Nanobody variants against an actinomycete hydrogenase maturation protease

The target was a hydrogenase maturation protease from Actinomycetes. The site addressed by the nanobody combined the face of a helix, an adjacent strand and neighboring loops, with acidic side chains set among nonpolar patches.

Target sequence: MNRHGTGRRVVIGVGNDYRRDDGFGPLVVAGLAERQASDRRLAAVDLRVSDGEPTRLIDLWTGADVAVVVDAVLDDGHHSGLRYELVLDALNELPEESAASSHGISLGSTVALARALDRLPRRLVVLAVSGSEFGFGEGLTPPVAAAVTPVIERACELVA

Starting nanobody: QVQLVESGGGMVQPGGSLRLSCAASGFNFEVFGMSWVRRAPGKGPEWVSYISSLGNTTLYADSVKGRFTISRDNAKNTLYLQMNSLKPEDTALYYCARNFGYSPDADYWGQGTQVTVSS

Predicted structure:
Amino acid sequence: MNRHGTGRRVVIGVGNDYRRDDGFGPLVVAGLAERQASDRRLAAVDLRVSDGEPTRLIDLWTGADVAVVVDAVLDDGHHSGLRYELVLDALNELPEESAASSHGISLGSTVALARALDRLPRRLVVLAVSGSEFGFGEGLTPPVAAAVTPVIERACELVA
Amino acid sequence: QVQLVESGGGMVQPGGSLRLSCAASGFNFEVFGMSWVRRAPGKGPEWVSYISSLGNTTLYADSVKGRFTISRDNAKNTLYLQMNSLKPEDTALYYCARNFGYSPDADYWGQGTQVTVSS
């Protein structure tokens, strides 16, 4: 039943699937769900969506051996469609707290809270894309849409 | 296999109410947005309502706003549509539909449940 050396692996898509570029995380997770039956790297991987609220996000990654968080961040007037891969130790490389999350929630603050509660996963990787449109509506902007397939593939590698 | 099974349709008088259910199986229900779509006799499909994967965003066609309420229970893999103040023009075959991505285009559909509103 239990397998030593193999822990729970989770991919969490953060955002809202009807808020333009904020749907990036949920879309990546939906794409992973469609691949799960045919890609052995995804076998038994827990696929979740979150609105980014700190306590719910911490609940989703608590106990995980690997947690991959997929999110869109505001481009802050710079380049849209840029991809970031941030590991737990690189928290100071996250975008500015108040402007980084489409939900007003800082991932850095959530990690700090999880650390204080001793509820970090063994590995936490954030895959983020810079987005420019977060209003109500359907569809990713072209630069963000172009990042979906590469981020799906990277998530598969990270949980393999 | 993805399966979507609608139920709860029937015949009601104008002003009546019905609650439709859609039982989902064969996929990870909670990571997909869901829609209700209807097809009236002799007409093409008409989008009715949408609900996001977490249930925190809902949308309605203008023709049903204030009368219909979409909801979901991710623990039970079930989508709902509460229909109040029904009108003859609501007569249609109602389908549960799974959205993929941000497009209103559904990739899987149920068989539908008939709603008939007549005096």

All structures and outcomes described here were computed by a structure prediction model, and real binding may differ. Residues are numbered sequentially along each chain, without an antibody numbering scheme. Each candidate was made from and compared with the working design, the best one up to that point.

N28D, in CDR1, was predicted to bind much more weakly. The binder's Asn28 had only grazed target Leu47, and with aspartate the nanobody could not be placed with confidence. Added negative charge may have been unwelcome near an acidic site, but so faint a contact did not explain the size of the loss.

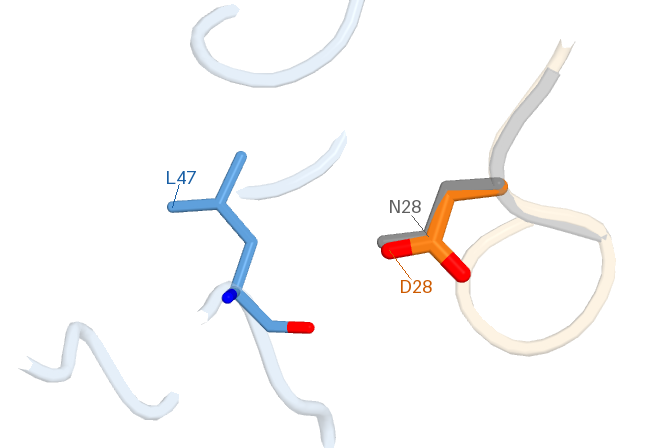
N28D near target Leu47, with the variant laid onto the earlier design's pose, the old side chain in gray, the new one in orange and the target in blue. Throughout, dashed lines are the polar contacts of just the one model drawn; the text counts only contacts that most of the models share.

L59Y, in CDR2, was expected to hurt. The binder's Leu59 had rested against target Tyr18 and Phe136, whereas the tyrosine candidate had no reliable binding arrangement. A larger, rigid ring probably fitted poorly beside those aromatic residues. The starting sequence remained the working design.

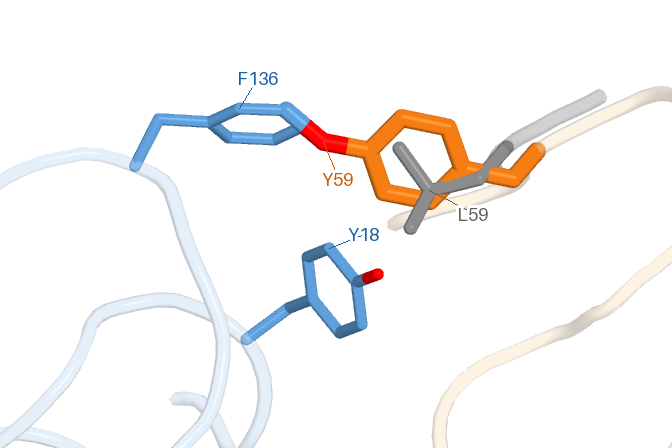
L59Y beside target Tyr18 and Phe136.

The CDR2 replacement S53T was predicted to stabilize the complex and was carried forward. Ser53 had made a backbone hydrogen bond to target Asp17. Threonine kept it and added further hydrogen bonding and packing with the same residue, although binder Phe100 lost contact with target Gly31. Threonine retains the hydroxyl and adds a methyl group, which may have given a closer fit against this loop.

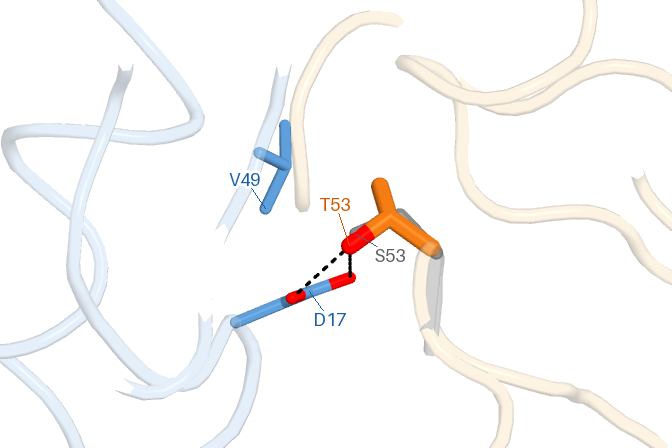
S53T with target Asp17 and Val49.

With L59I, the nanobody was predicted to bind more tightly, and this became the working design. Isoleucine met target Tyr18 and Phe136 just as leucine had, while binder Phe100 gained contacts with target Leu27 and Gly31. Since the partners at position 59 were unchanged, shape was a plausible cause. Isoleucine branches at the beta carbon, next to the backbone, which restricts its motion and suits an extended chain.

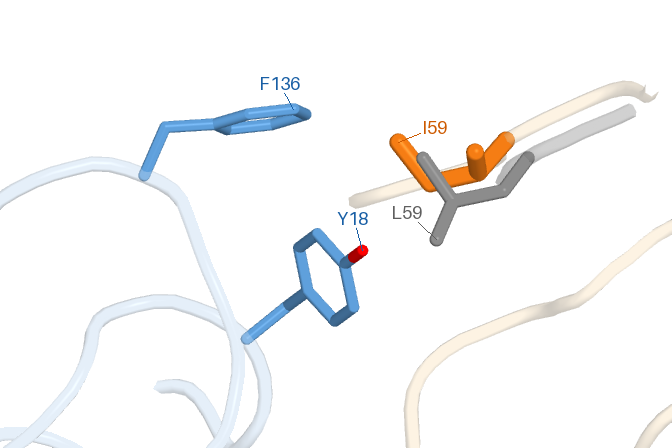
L59I beside target Tyr18 and Phe136.

Y102I and D105G, made together in CDR3, were predicted to be helpful, and both were kept. Binder Tyr102, which in the working design lay against target Leu27, gave way to an isoleucine that held this contact, reached Ala145 and formed a backbone-to-backbone hydrogen bond with Leu140. Binder Asp105 had had no consistent partner, and the glycine only brushed target Glu138. Elsewhere, binder Asn99 gained a hydrogen bond to Glu138, and binder Thr57 lost contact with target Phe136. The smaller side chain at 102 may have let the loop settle closer, and removing a carboxylate may have eased repulsion from Glu138, but neither replacement was tested alone.

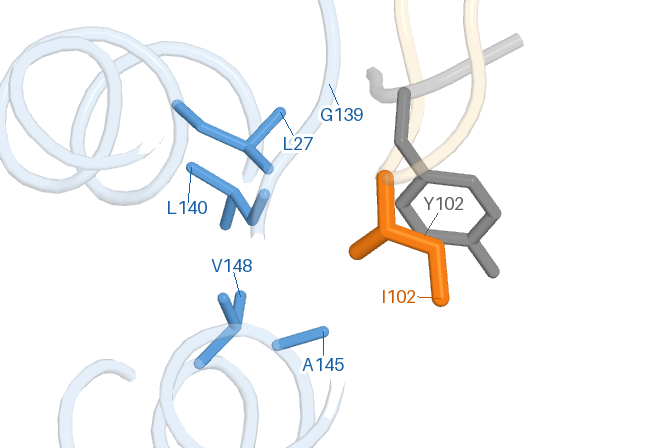
Y102I among target Leu27, Gly139, Leu140, Ala145 and Val148.

F100T, in CDR3, was predicted to destabilize the complex severely. The phenylalanine ring had stretched along the target helix over Leu27, Ala30, Gly31 and Glu34. Threonine scarcely reached Leu27, and binder Ile102 lost contact with target Ala145. Alanine and glycine leave a shallow surface on a helix, which a short, partly polar side chain probably could not cover. Phenylalanine stayed.

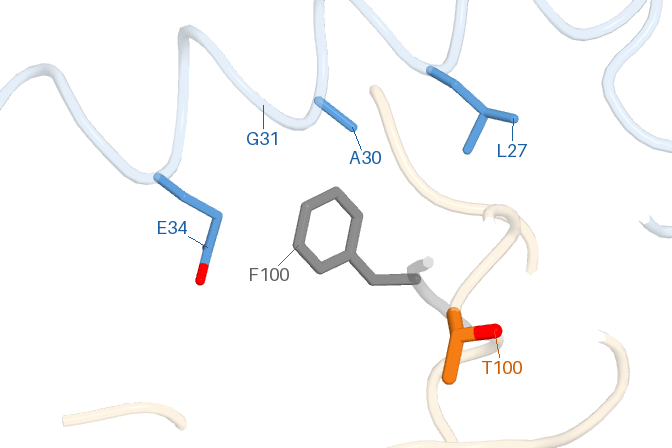
F100T with target Leu27, Ala30, Gly31 and Glu34.

The CDR2 replacement T57V was expected to hurt badly and was dropped. Thr57 had hydrogen bonded to target Asn16 and leaned on Tyr18, and with valine no dependable complex emerged. Valine has nearly the shape of threonine but carries a methyl in place of the hydroxyl, so the hydrogen bond was the likely missing piece.

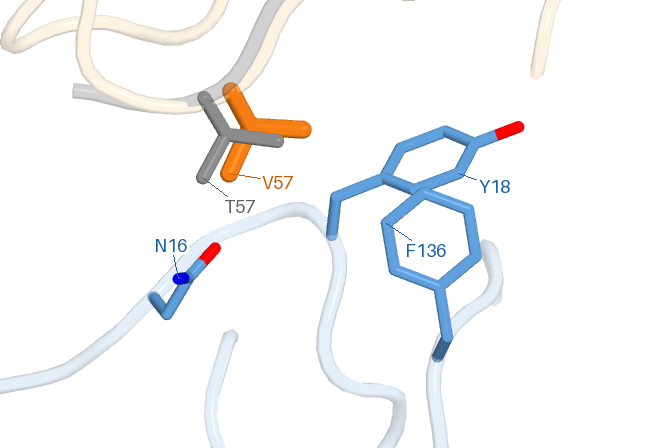
T57V near target Asn16, Tyr18 and Phe136.

Much weaker binding was predicted for V31I in CDR1. The binder's Val31 had nestled against target Val29 and Val49, where helix and strand meet, and the isoleucine candidate could not be positioned reliably. The replacement added just one carbon, suggesting that this nonpolar spot had little spare room. Valine was retained.

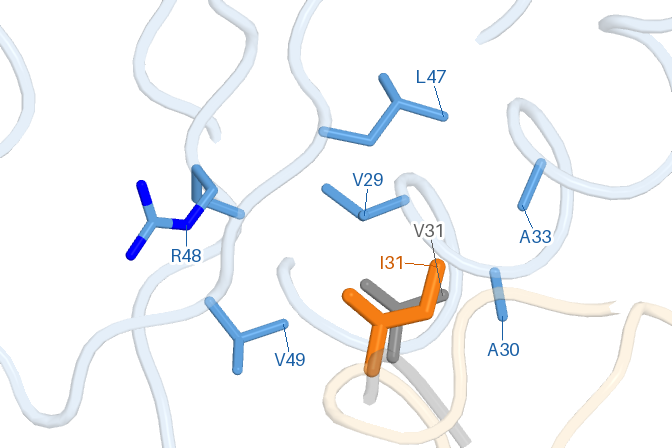
V31I among target Val29, Ala30, Ala33, Leu47, Arg48 and Val49.

G33A, also in CDR1, was expected to help and joined the working design. Glycine and alanine alike made only glancing contact with target Asp17, and the differences appeared in CDR2. Binder Tyr50 gave up its hydrogen bond to Asp17 and came to lie against target Glu138, while binder Ser52 gained packing with Asp17. The methyl group may have acted indirectly, by stiffening the backbone or nudging its neighbors.

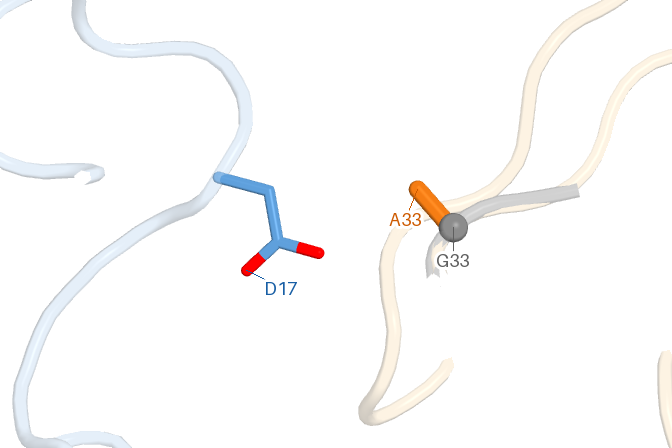
G33A beside target Asp17.

A candidate pairing F32M in CDR1 with S52H in CDR2 was predicted to bind far more weakly, and neither replacement was kept. Phe32 had covered Ala30, Ala33 and Glu34 of the target helix, and Ser52 had sat against target Asp17. With both replaced, the nanobody's placement became uncertain. Losing the flat ring, crowding Asp17 with histidine, or both could have been responsible.

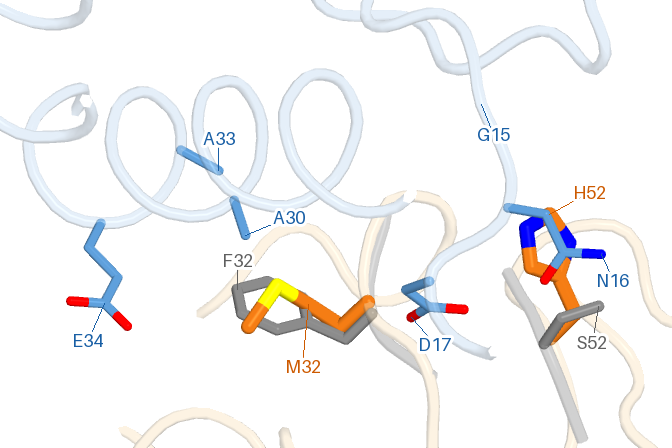
F32M and S52H with target Gly15, Asn16, Asp17, Ala30, Ala33 and Glu34.

F100Q was predicted to be harmful and was set aside. The ring's broad contact with the target helix shrank to a light touch on Leu27. Packing was also lost between binder Ser52 and target Asp17, binder Ile102 and target Ala145, and binder Pro104 and target Glu138. Glutamine has length, but its flexibility and polar tip apparently made it a poor substitute on this surface.

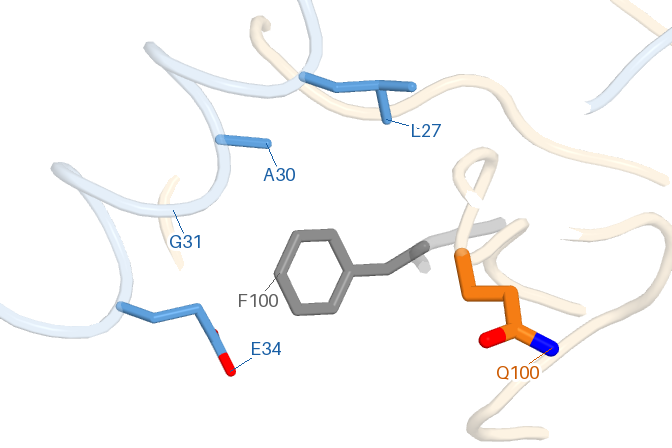
F100Q with target Leu27, Ala30, Gly31 and Glu34.

F100I was predicted to be harmless but no improvement, so the working design kept phenylalanine. Isoleucine also only skimmed target Leu27, and binder Phe32, Ser52 and Ile102 lost contact with target Ala33, Asp17 and Ala145, respectively. In exchange, binder Gly101 formed a backbone-to-backbone hydrogen bond with target Gly139, binder Asn99 packed against target Glu138, and binder Tyr50 regained its hydrogen bond to Asp17. These gains may have offset the lost helix contact, suggesting that a fully nonpolar side chain could stand in for the ring where the more polar ones could not.

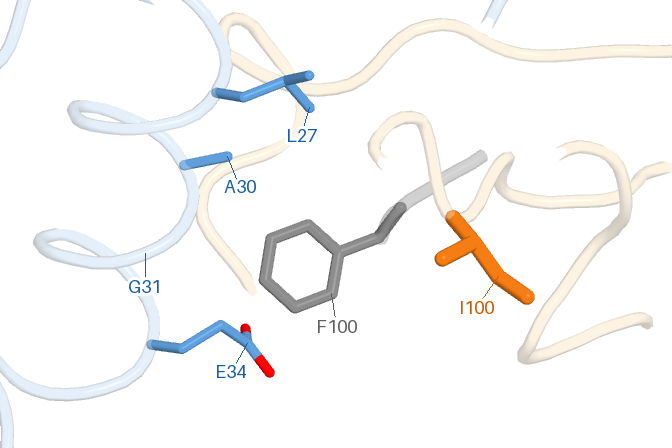
F100I with target Leu27, Ala30, Gly31 and Glu34.

G105R, in CDR3, was predicted to destabilize the complex. Gly105 had been in marginal contact with target Glu138, and arginine found no lasting partner there or elsewhere on the target, despite its opposite charge. The loop may have lost useful flexibility without gaining a salt bridge. Glycine remained.

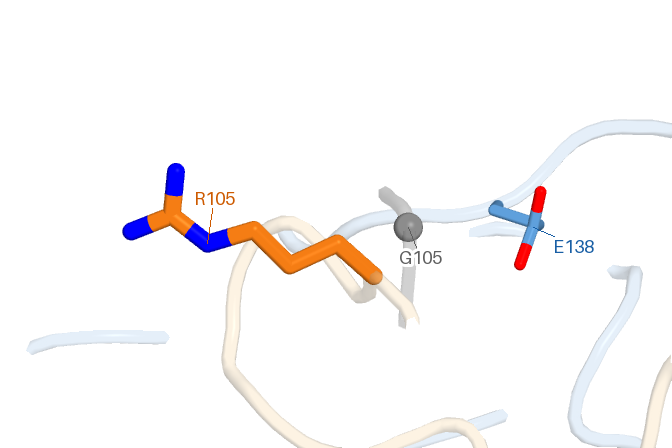
G105R near target Glu138.

The N99S candidate was predicted to bind more weakly and was not taken forward. At this CDR3 position, serine hydrogen bonded to target Glu138 as asparagine had, but binder Phe32 lost contact with target Ala33. Making the bond with a shorter side chain may have shifted the nanobody, though the contacts offered only a partial explanation.

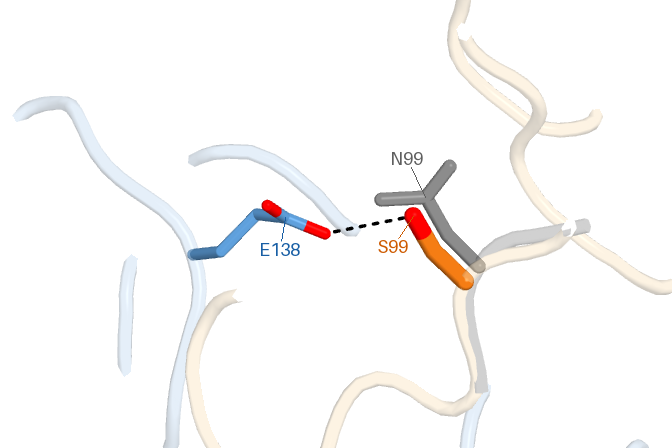
N99S beside target Glu138.

T53S and I59L, which together restored the starting CDR2, were expected to hurt. Ser53 kept its hydrogen bonding to target Asp17 but lost the packing, while leucine met target Tyr18 as isoleucine had. New contacts from binder Val31 to target Ala30 and from binder Ala33 to Asp17 did not make up the difference. The result agreed with the earlier single replacements, and Thr53 and Ile59 stayed.

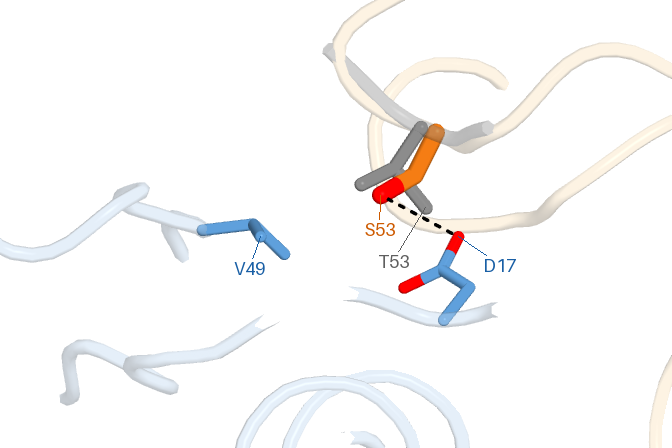
T53S with target Asp17 and Val49.

Tighter binding was predicted for I59V, which became the working design. Valine lay against target Tyr18 just as isoleucine had, so the contacts did not account for the gain. The order at this position, with valine ahead of isoleucine, then leucine, then tyrosine, suggested a preference for a compact, beta-branched side chain.

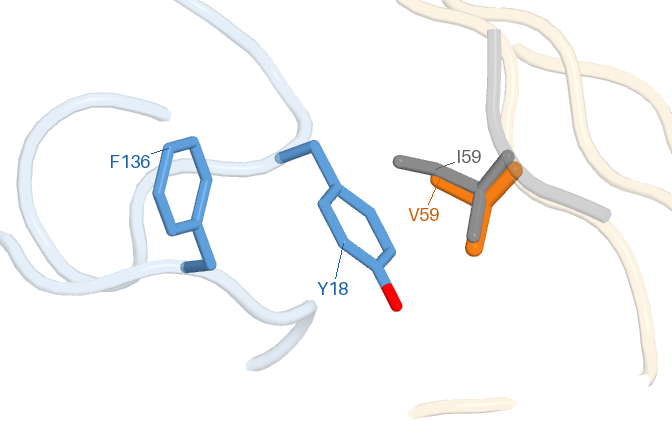
I59V beside target Tyr18 and Phe136.

L54D, in CDR2, was predicted to be very harmful and was discarded. Leu54 had lain along target Val49, Ser50 and Asp51, and the aspartate candidate gave no trustworthy placement. The replacement probably both removed nonpolar packing against the strand and brought a negative charge close to Asp51.

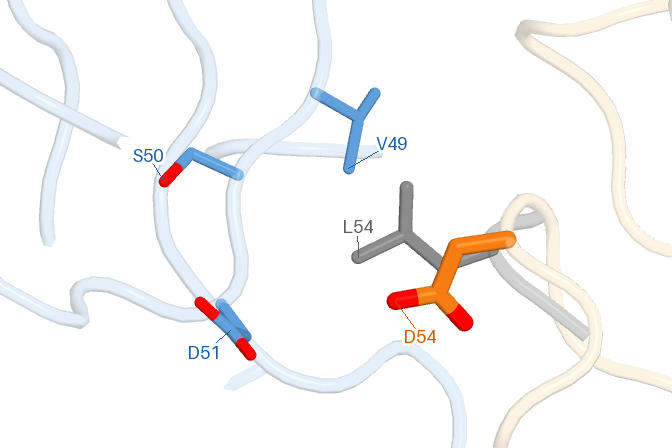
L54D with target Val49, Ser50 and Asp51, the variant laid onto the earlier design's pose.

With Y50V in CDR2, the nanobody was predicted to bind more weakly, so tyrosine was kept. Tyr50 had spanned target Tyr18 and Glu138, whereas valine reached only Tyr18. Binder Ala33 and Ser52 gained contact with Tyr18, and binder Val59 switched from Tyr18 to target Phe136. In CDR3, Asn99 and Ile102 lost their hydrogen bonds to target Glu138 and Leu140. By bridging the two target loops, the large ring may have helped keep CDR3 aligned.

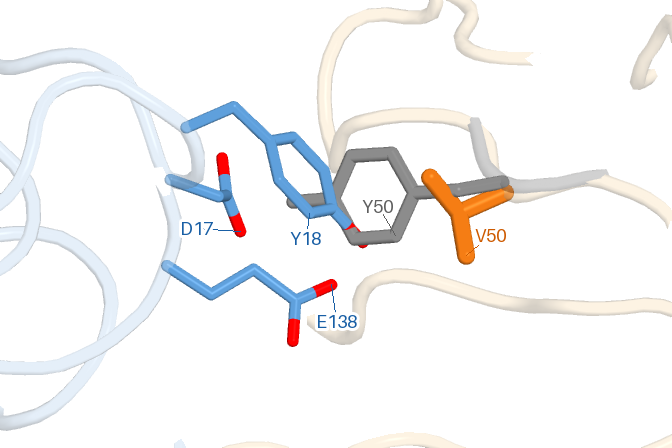
Y50V with target Asp17, Tyr18 and Glu138.

The best design overall was the I59V candidate. It differed from the start by G33A, S53T, L59V, Y102I and D105G, was predicted to bind far more tightly, and had a confidently modelled interface.

Final nanobody: QVQLVESGGGMVQPGGSLRLSCAASGFNFEVFAMSWVRRAPGKGPEWVSYISTLGNTTVYADSVKGRFTISRDNAKNTLYLQMNSLKPEDTALYYCARNFGISPGADYWGQGTQVTVSS

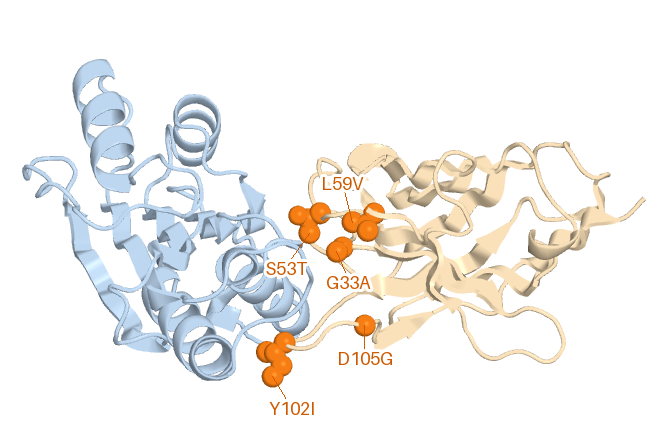
The whole final complex, with the target in pale blue, the binder in pale orange and the side chains that differ from the start as orange spheres.

Over the target's helix and strand, the predictions favored nonpolar side chains of well-matched size. Binder Val31 sat against target Val29 and Val49, and binder Leu54 ran from target Val49 to Asp51. Binder Phe32 and Phe100 covered the helix between Leu27 and Glu34, with isoleucine an acceptable alternative at 100. Binder Arg98 formed a salt bridge with target Glu34, and binder Asp107 placed a like charge near that same residue, but neither position was varied.

At the target's loops, the predictions favored hydrogen bonds backed by close packing. Threonines at binder positions 53 and 57 engaged target Asp17 and Asn16, a compact valine at 59 met target Tyr18, and tyrosine at 50 bridged Tyr18 and Glu138, with alanine preferred to glycine at 33. In CDR3, Asn99 bonded to target Glu138 and the Ile102 backbone to target Leu140, with Ile102 and Gly105 favored as a pair. The predictions argued against extra bulk at binder positions 31 and 59, aspartate at 28 or 54, polar side chains at 100, loss of the hydroxyl at 57, shorter side chains at 50 or 99, arginine at 105, and methionine at 32 combined with histidine at 52.